# Shaping a nanobody interface against a DUF3024 protein

The target, a DUF3024 domain-containing protein: MPDAQAASWKHLPAPKKRVKLPFDAIYTAEQYARLRQGRIPAEMEDKWFIYLDDGVLRFHRSWTGIWIYALRLDAVGDQWRAHDAWVNREADQYGCTDLETDRKLLARLVDGLLAAPRG

The starting nanobody: DVQLVESGGGLVQAGGSLGLSCAASGTIAKYYSMGWYRQAPGKQREMVATSLTDGTANYADSAKGRFTISRDNAKNTVYLQMNSLKPEDTAVYYCNYVYDRYGQTIEFYWGQGTQVTVSS

A model of the two together, with the target as the first chain:
Amino acid sequence: MPDAQAASWKHLPAPKKRVKLPFDAIYTAEQYARLRQGRIPAEMEDKWFIYLDDGVLRFHRSWTGIWIYALRLDAVGDQWRAHDAWVNREADQYGCTDLETDRKLLARLVDGLLAAPRG
Amino acid sequence: DVQLVESGGGLVQAGGSLGLSCAASGTIAKYYSMGWYRQAPGKQREMVATSLTDGTANYADSAKGRFTISRDNAKNTVYLQMNSLKPEDTAVYYCNYVYDRYGQTIEFYWGQGTQVTVSS
């Protein structure tokens, strides 16, 4: 399956209001390849569009295109560091205000990408 | 609550054109998706075209180059211009409104559907 790209699905630009989200992890090159693949919605029940562009893994709700999370990926030697995350805080776009809830959801989405079948 | 008012549909000859419109009213979110799905007898409902409030759109492969979705945000209305129609475009076309603000249940609203029939 091809890697998700900006043109793969509808999405909105970054929110005006956003806050830093604690997230810091190290991934192998193999894990990075899975993160880079992202997620292109295939069925109506697929609620996330996720793609990597310009070093930033971008997490959008599939239906409305709303950009919820960003996560920077930088090469560090032969590994990749995921860090410098933010979360949407525009109330008209995103209703969650609890950072721990957001941290857990971002982690779950990342884990879902890492566990996905190889394309 | 959101109400959808569809117009358009009908019988058209192959190669012809038809325009659909759908207006949303009620409690309309600032950020939402509207668009068109279709369902032929014995088949699953499939996306035809969807549009976000900034005009960004997705098209099914079967619609690309023939159909154009557009919107009038002042009226919360989307339009589907269907050109070069083929018999396989025959289906019930459903207008759709979706509001997804995470932390709440996703809100889906569907129109009643309008029949489009393309004769050879």

The site consists mostly of target loops: W9 to P13, M44 and K47, W63 to I66, and E90 to G95. Strand residues W48, R61 and I68 and helix residue L105 complete it.

All structures and outcomes here are computed by modelling, not measured. Numbering is sequential along each chain, rather than by an antibody scheme. Swapped residues always belong to the binder, and their contact partners to the target.

## Across the three binding loops

We begin with Y31F, T50V and F108Y. Y31 rests against target D92 and Q93, T50 hydrogen-bonds to K10, and F108 lies on W63. Compared with the start, the variant produces about equivalent predicted binding and is not kept. F31 retains both partners, V50 touches K10 without the bond, and Y108 adds a hydrogen bond to K47, so gains and losses may cancel.

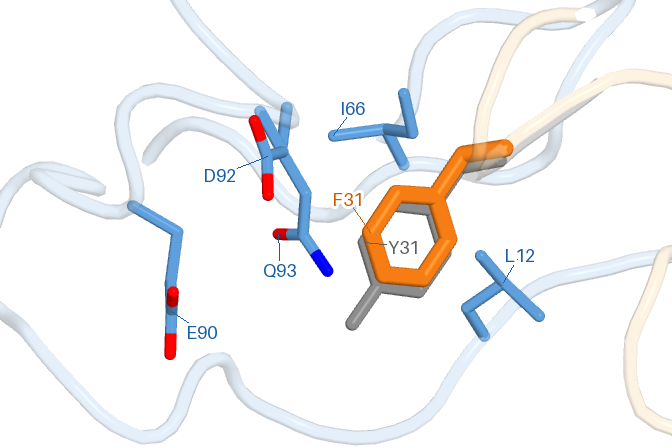
Y31F near target D92 and Q93, with the old side chain gray, the new one orange and target residues blue. In every panel, a dashed line is a polar contact in that particular model; a bond that most other predictions lack is treated as absent in the text.

Next come L52M and N58V. L52 nestles among target K10, H11, L12 and T64, while N58 touches W9 and K10 and hydrogen-bonds to the K10 backbone. The pair may render the binder far less potent than the start, and the model cannot place it confidently. Valine's side chain cannot hydrogen-bond, though methionine's different shape could also matter.

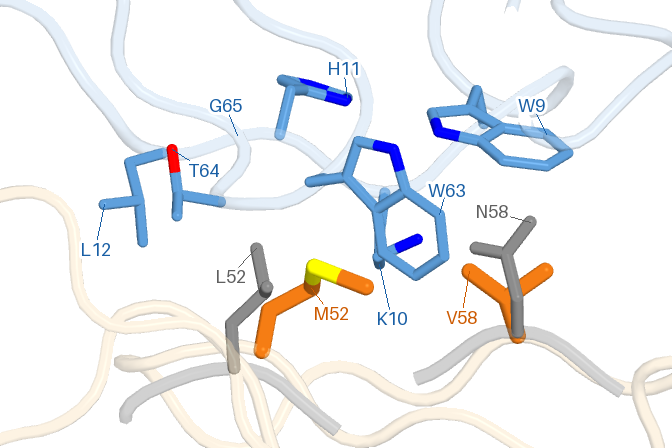
L52M and N58V beside target W9 to L12 and T64.

R101Y replaces a CDR3 arginine that hydrogen-bonds to the target A91 backbone and lies along D92 to G95. This binder is predicted to engage less tightly than the start. Its pose is uncertain, but a rigid ring plausibly cannot follow the loop as arginine does.

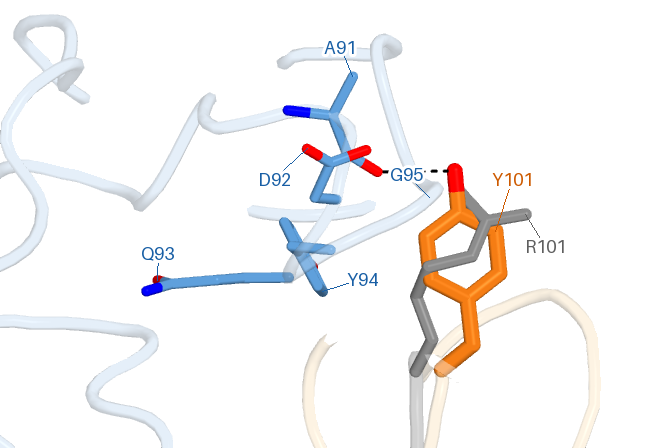
R101Y beside target A91 to G95.

T56W enlarges a CDR2 residue that touches target K10. Modelling suggests that the binder loses affinity, and no reliable pose emerges. Tryptophan may be too bulky here.

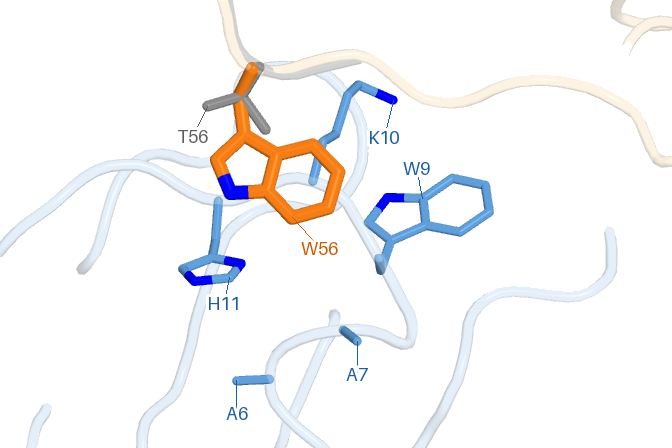
T56W near target W9, K10 and H11.

## CDR3 and the surface around target W48 and W63

Now combine Y31F, N58Q and Y102M. Y31 meets target D92 and Q93, and N58 holds W9 and K10. Y102 touches Y94 and L105, with a backbone hydrogen bond to G95. Relative to the start, the model says this variant probably binds better, making it the best design so far. F31 and Q58 preserve the old contacts. M102 gives up L105 and G95 but sits among W48, R61, I68 and Y94, while binder D100 loses its packing against R61. Flexible methionine may suit this largely hydrophobic patch, although the variant does not separate the swaps.

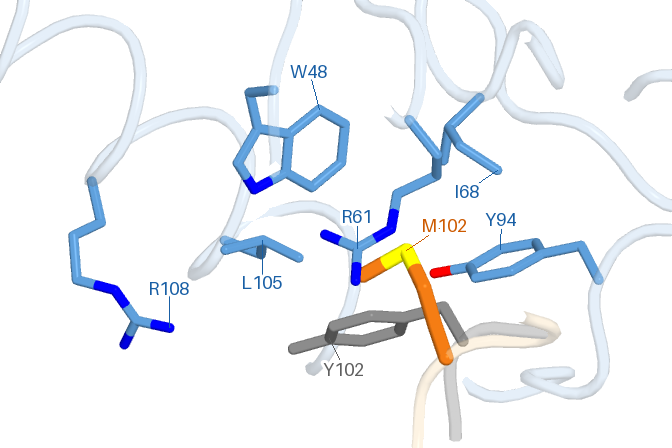
Y102M among target W48, R61, I68, Y94 and L105.

S33R and N96T alter two residues with only glancing contacts here: S33 with target K10, W63 and T64, and N96 with W63. Against the best design so far, they produce far looser predicted binding, without a dependable pose. Arginine may crowd the space and repel K10.

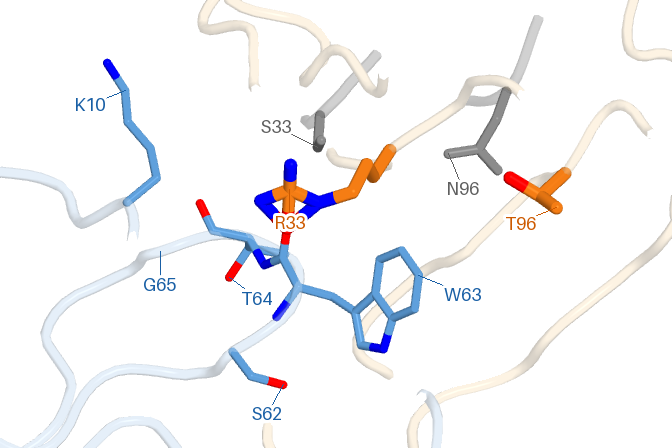
S33R and N96T near target K10, W63 and T64.

Consider T105D with F108Y. Binder T105 has no steady partner, and F108 lies on target W63. In the model, the pair may render the binder more potent, and it becomes the best design so far. D105 still has no steady partner and Y108 stays on W63, so the contacts do not explain the gain.

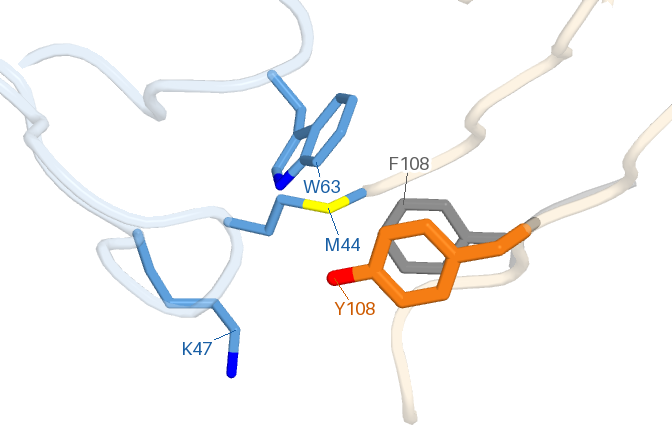
F108Y near target M44, K47 and W63.

## CDR2 and the target's K10 loop

D54H and Q58F change an aspartate touching target L12 and the glutamine that contacts W9 and bonds to the K10 backbone. This binder is expected to engage far less tightly than the best design so far, and its placement is unresolved. Losing the amide's hydrogen bond or the negative charge could each contribute.

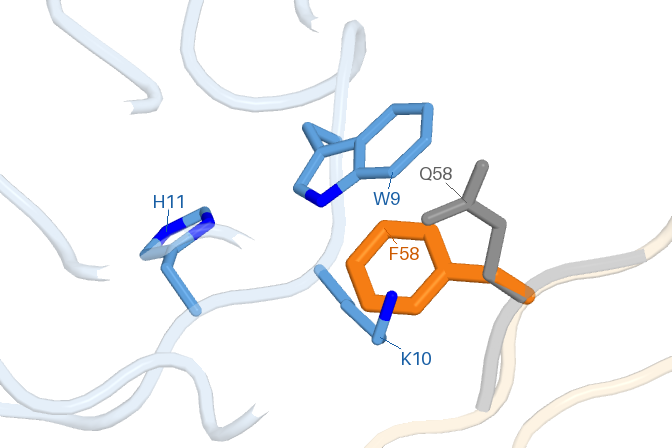
Q58F beside target W9, K10 and H11.

K30N and D54M replace a lysine salt-bridged to target D92 and the aspartate beside L12. Modelling suggests a large loss of affinity. N30 hydrogen-bonds to D92, M54 only grazes L12, and binder T50 and T56 lose K10. CDR2's hold appears to loosen, though the missing salt bridge may also count.

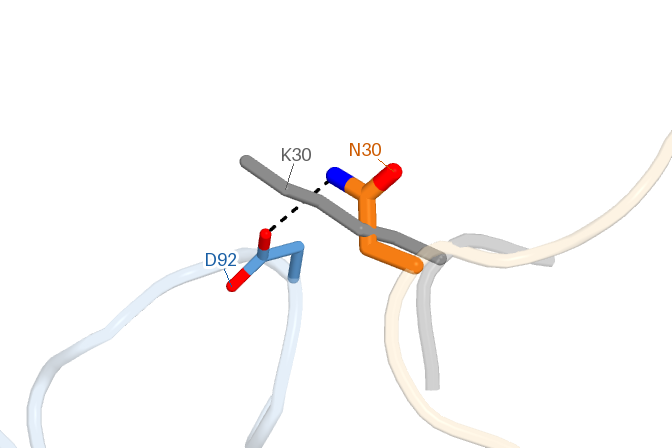
K30N beside target D92.

D54L and N96A change the residue on target L12 and one that brushes W63. The variant is predicted to bind far worse than the best design so far. L54 touches K10, H11, L12 and T64 and makes a backbone hydrogen bond to K10, while binder M102 gains one to G95. However, A96 has no steady contact, binder K30 and F31 lose their packing on D92, and T50 loses K10. Richer local contact may come at the cost of the wider fit.

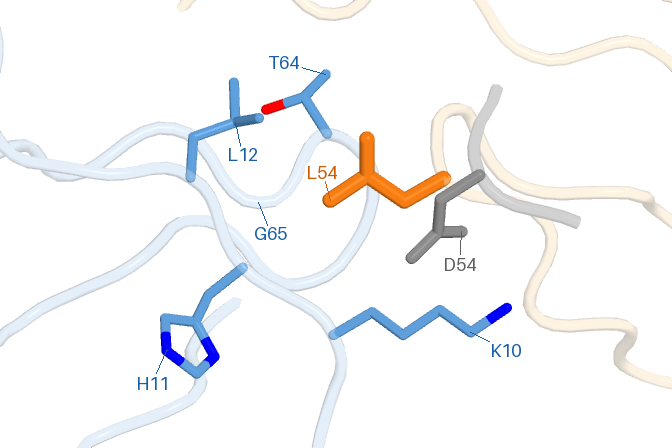
D54L among target K10, H11, L12 and T64.

## Around target W63 and the neighbouring loops

Take D54T, V98T and Y108W. D54 touches target L12, and both V98 and Y108 lie against W63. Together the swaps produce far looser predicted binding, with no trustworthy pose. A polar group at 98 or a larger ring at 108 could disturb packing on W63, and the charge at 54 is gone too.

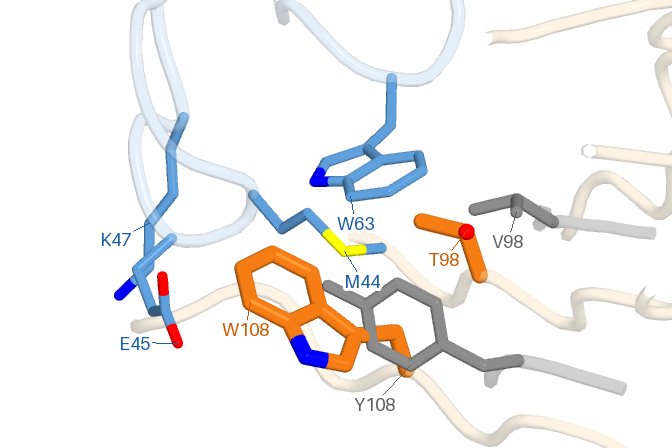
Y108W and V98T around target W63, with M44 and K47.

F31W, S33N and V98T follow. F31 touches target D92 and Q93, S33 now hydrogen-bonds to the W63 backbone, and V98 leans on W63. The trio may render the binder far less potent in the model, which finds no settled pose. Crowding at 31 or 33 and polarity at 98 are all possible causes.

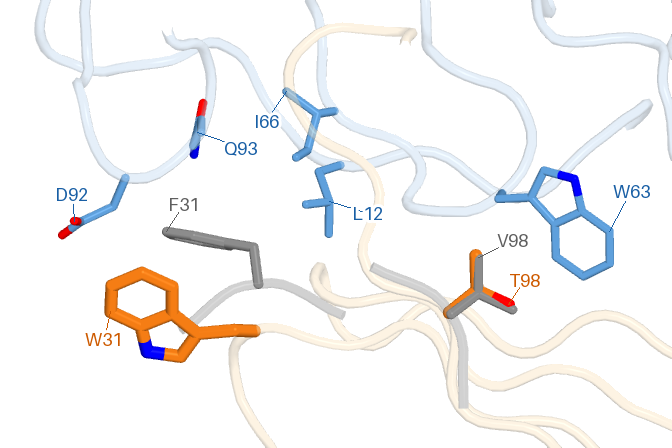
F31W and V98T near target W63, D92 and Q93.

T50G and T56P replace two threonines that touch target K10. This binder is predicted to engage far less tightly than the best design so far. G50 has no steady contact, P56 only skims K10 and H11, and binder D54 loses L12, although M102 gains target L105. Glycine removes a side chain and proline constrains the backbone, so CDR2 probably loses support.

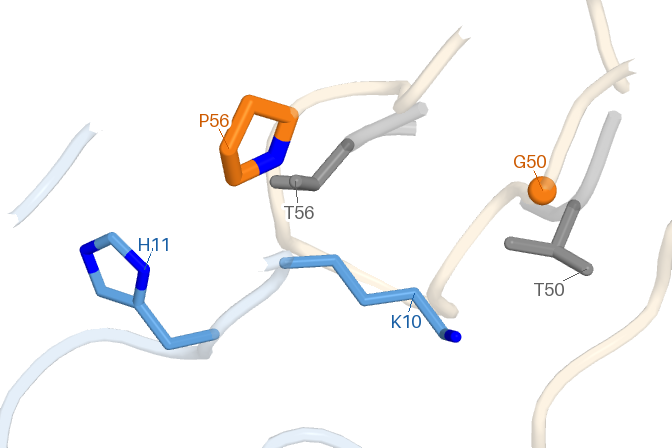
T56P and T50G near target K10 and H11.

## The CDR3 and CDR2 tips

M102Y restores tyrosine where methionine touches target W48, R61, I68 and Y94. Modelling suggests that the binder loses affinity. Y102 reaches L105 but misses I68, and neighbouring binder R101 loses Q93 and its backbone hydrogen bond to G95. This single swap supports methionine at 102, perhaps because it fits without disturbing R101.

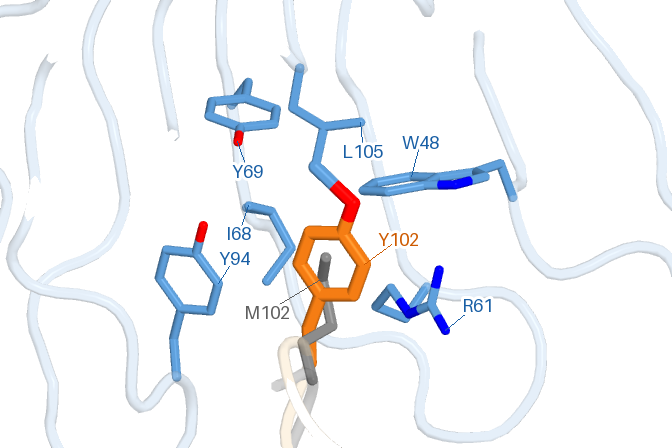
M102Y among target W48, R61, I68, Y94 and L105.

Now take D54I, T56Y and R101Y. D54 touches target L12, T56 touches K10, and R101 follows D92 to Y94, hydrogen-bonding to the A91 and G95 backbones. By prediction, the variant probably binds far worse than the best design so far, and its pose is uncertain. This agrees with the earlier single aromatic swaps at 56 and 101, without apportioning the loss.

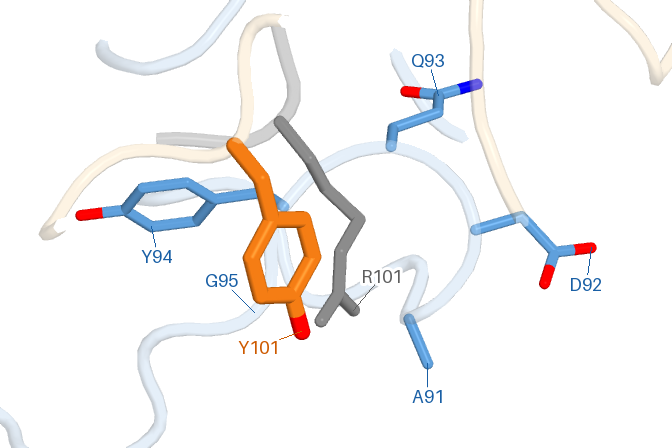
R101Y alongside target A91 to G95.

T53Y changes a CDR2 residue with no steady target contact. Compared with the best design so far, it produces tighter predicted binding and is kept. Y53 has no steady partner either. Elsewhere, binder Y99 gains a hydrogen bond to the target D92 backbone, K30 loses D92 and its salt bridge, and T56 loses K10. The effect may be indirect, through loop shape, but the contacts leave the cause open.

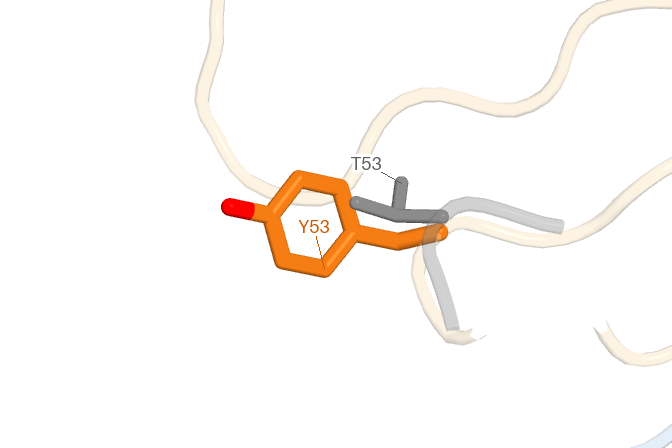
T53Y, with no target residue close enough to be drawn.

## What the target wants

The overall best design carries Y31F, T53Y, N58Q, Y102M, T105D and F108Y. It has a confidently modelled interface and is predicted to bind far better than the start.

Its sequence: DVQLVESGGGLVQAGGSLGLSCAASGTIAKFYSMGWYRQAPGKQREMVATSLYDGTAQYADSAKGRFTISRDNAKNTVYLQMNSLKPEDTAVYYCNYVYDRMGQDIEYYWGQGTQVTVSS

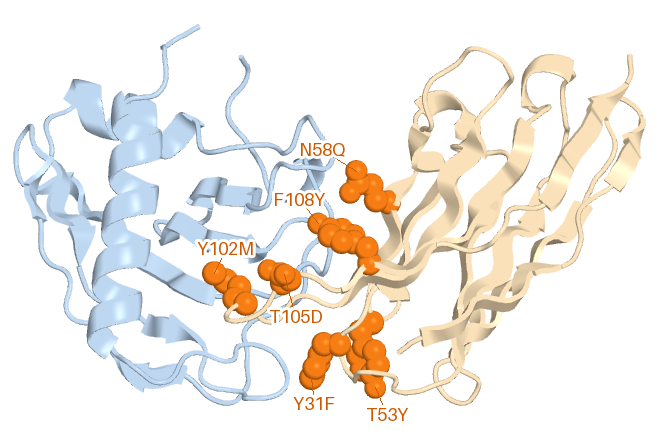
The final complex, with the target pale blue, the binder pale orange and side chains that differ from the start as orange spheres.

In CDR3, the predictions favor flexible, hydrophobic M102 against target W48, R61, I68 and Y94, and long R101 along the A91 to G95 loop. Binder D100 forms a salt bridge with target R61, while F31 and Y99 meet D92. Around target W63, they favor small, polar S33 and the packing of binder Y37, V98 and Y108, whose hydrogen bond now goes to W63.

Along target W9 to L12, the predictions favor binder L52, an amide at 58, compact threonines at 50 and 56, and aspartate at 54. Every replacement of D54 comes with a large predicted loss, though always alongside other swaps. Binder Y53 and D105 belong to the favored design without steady target contacts.

The clearest swaps to avoid, each predicted to weaken binding on its own, are T56W, R101Y and M102Y. Larger residues at 33, threonine at 98 and nonpolar residues at 58 are also disfavored, but only on the evidence of combined swaps.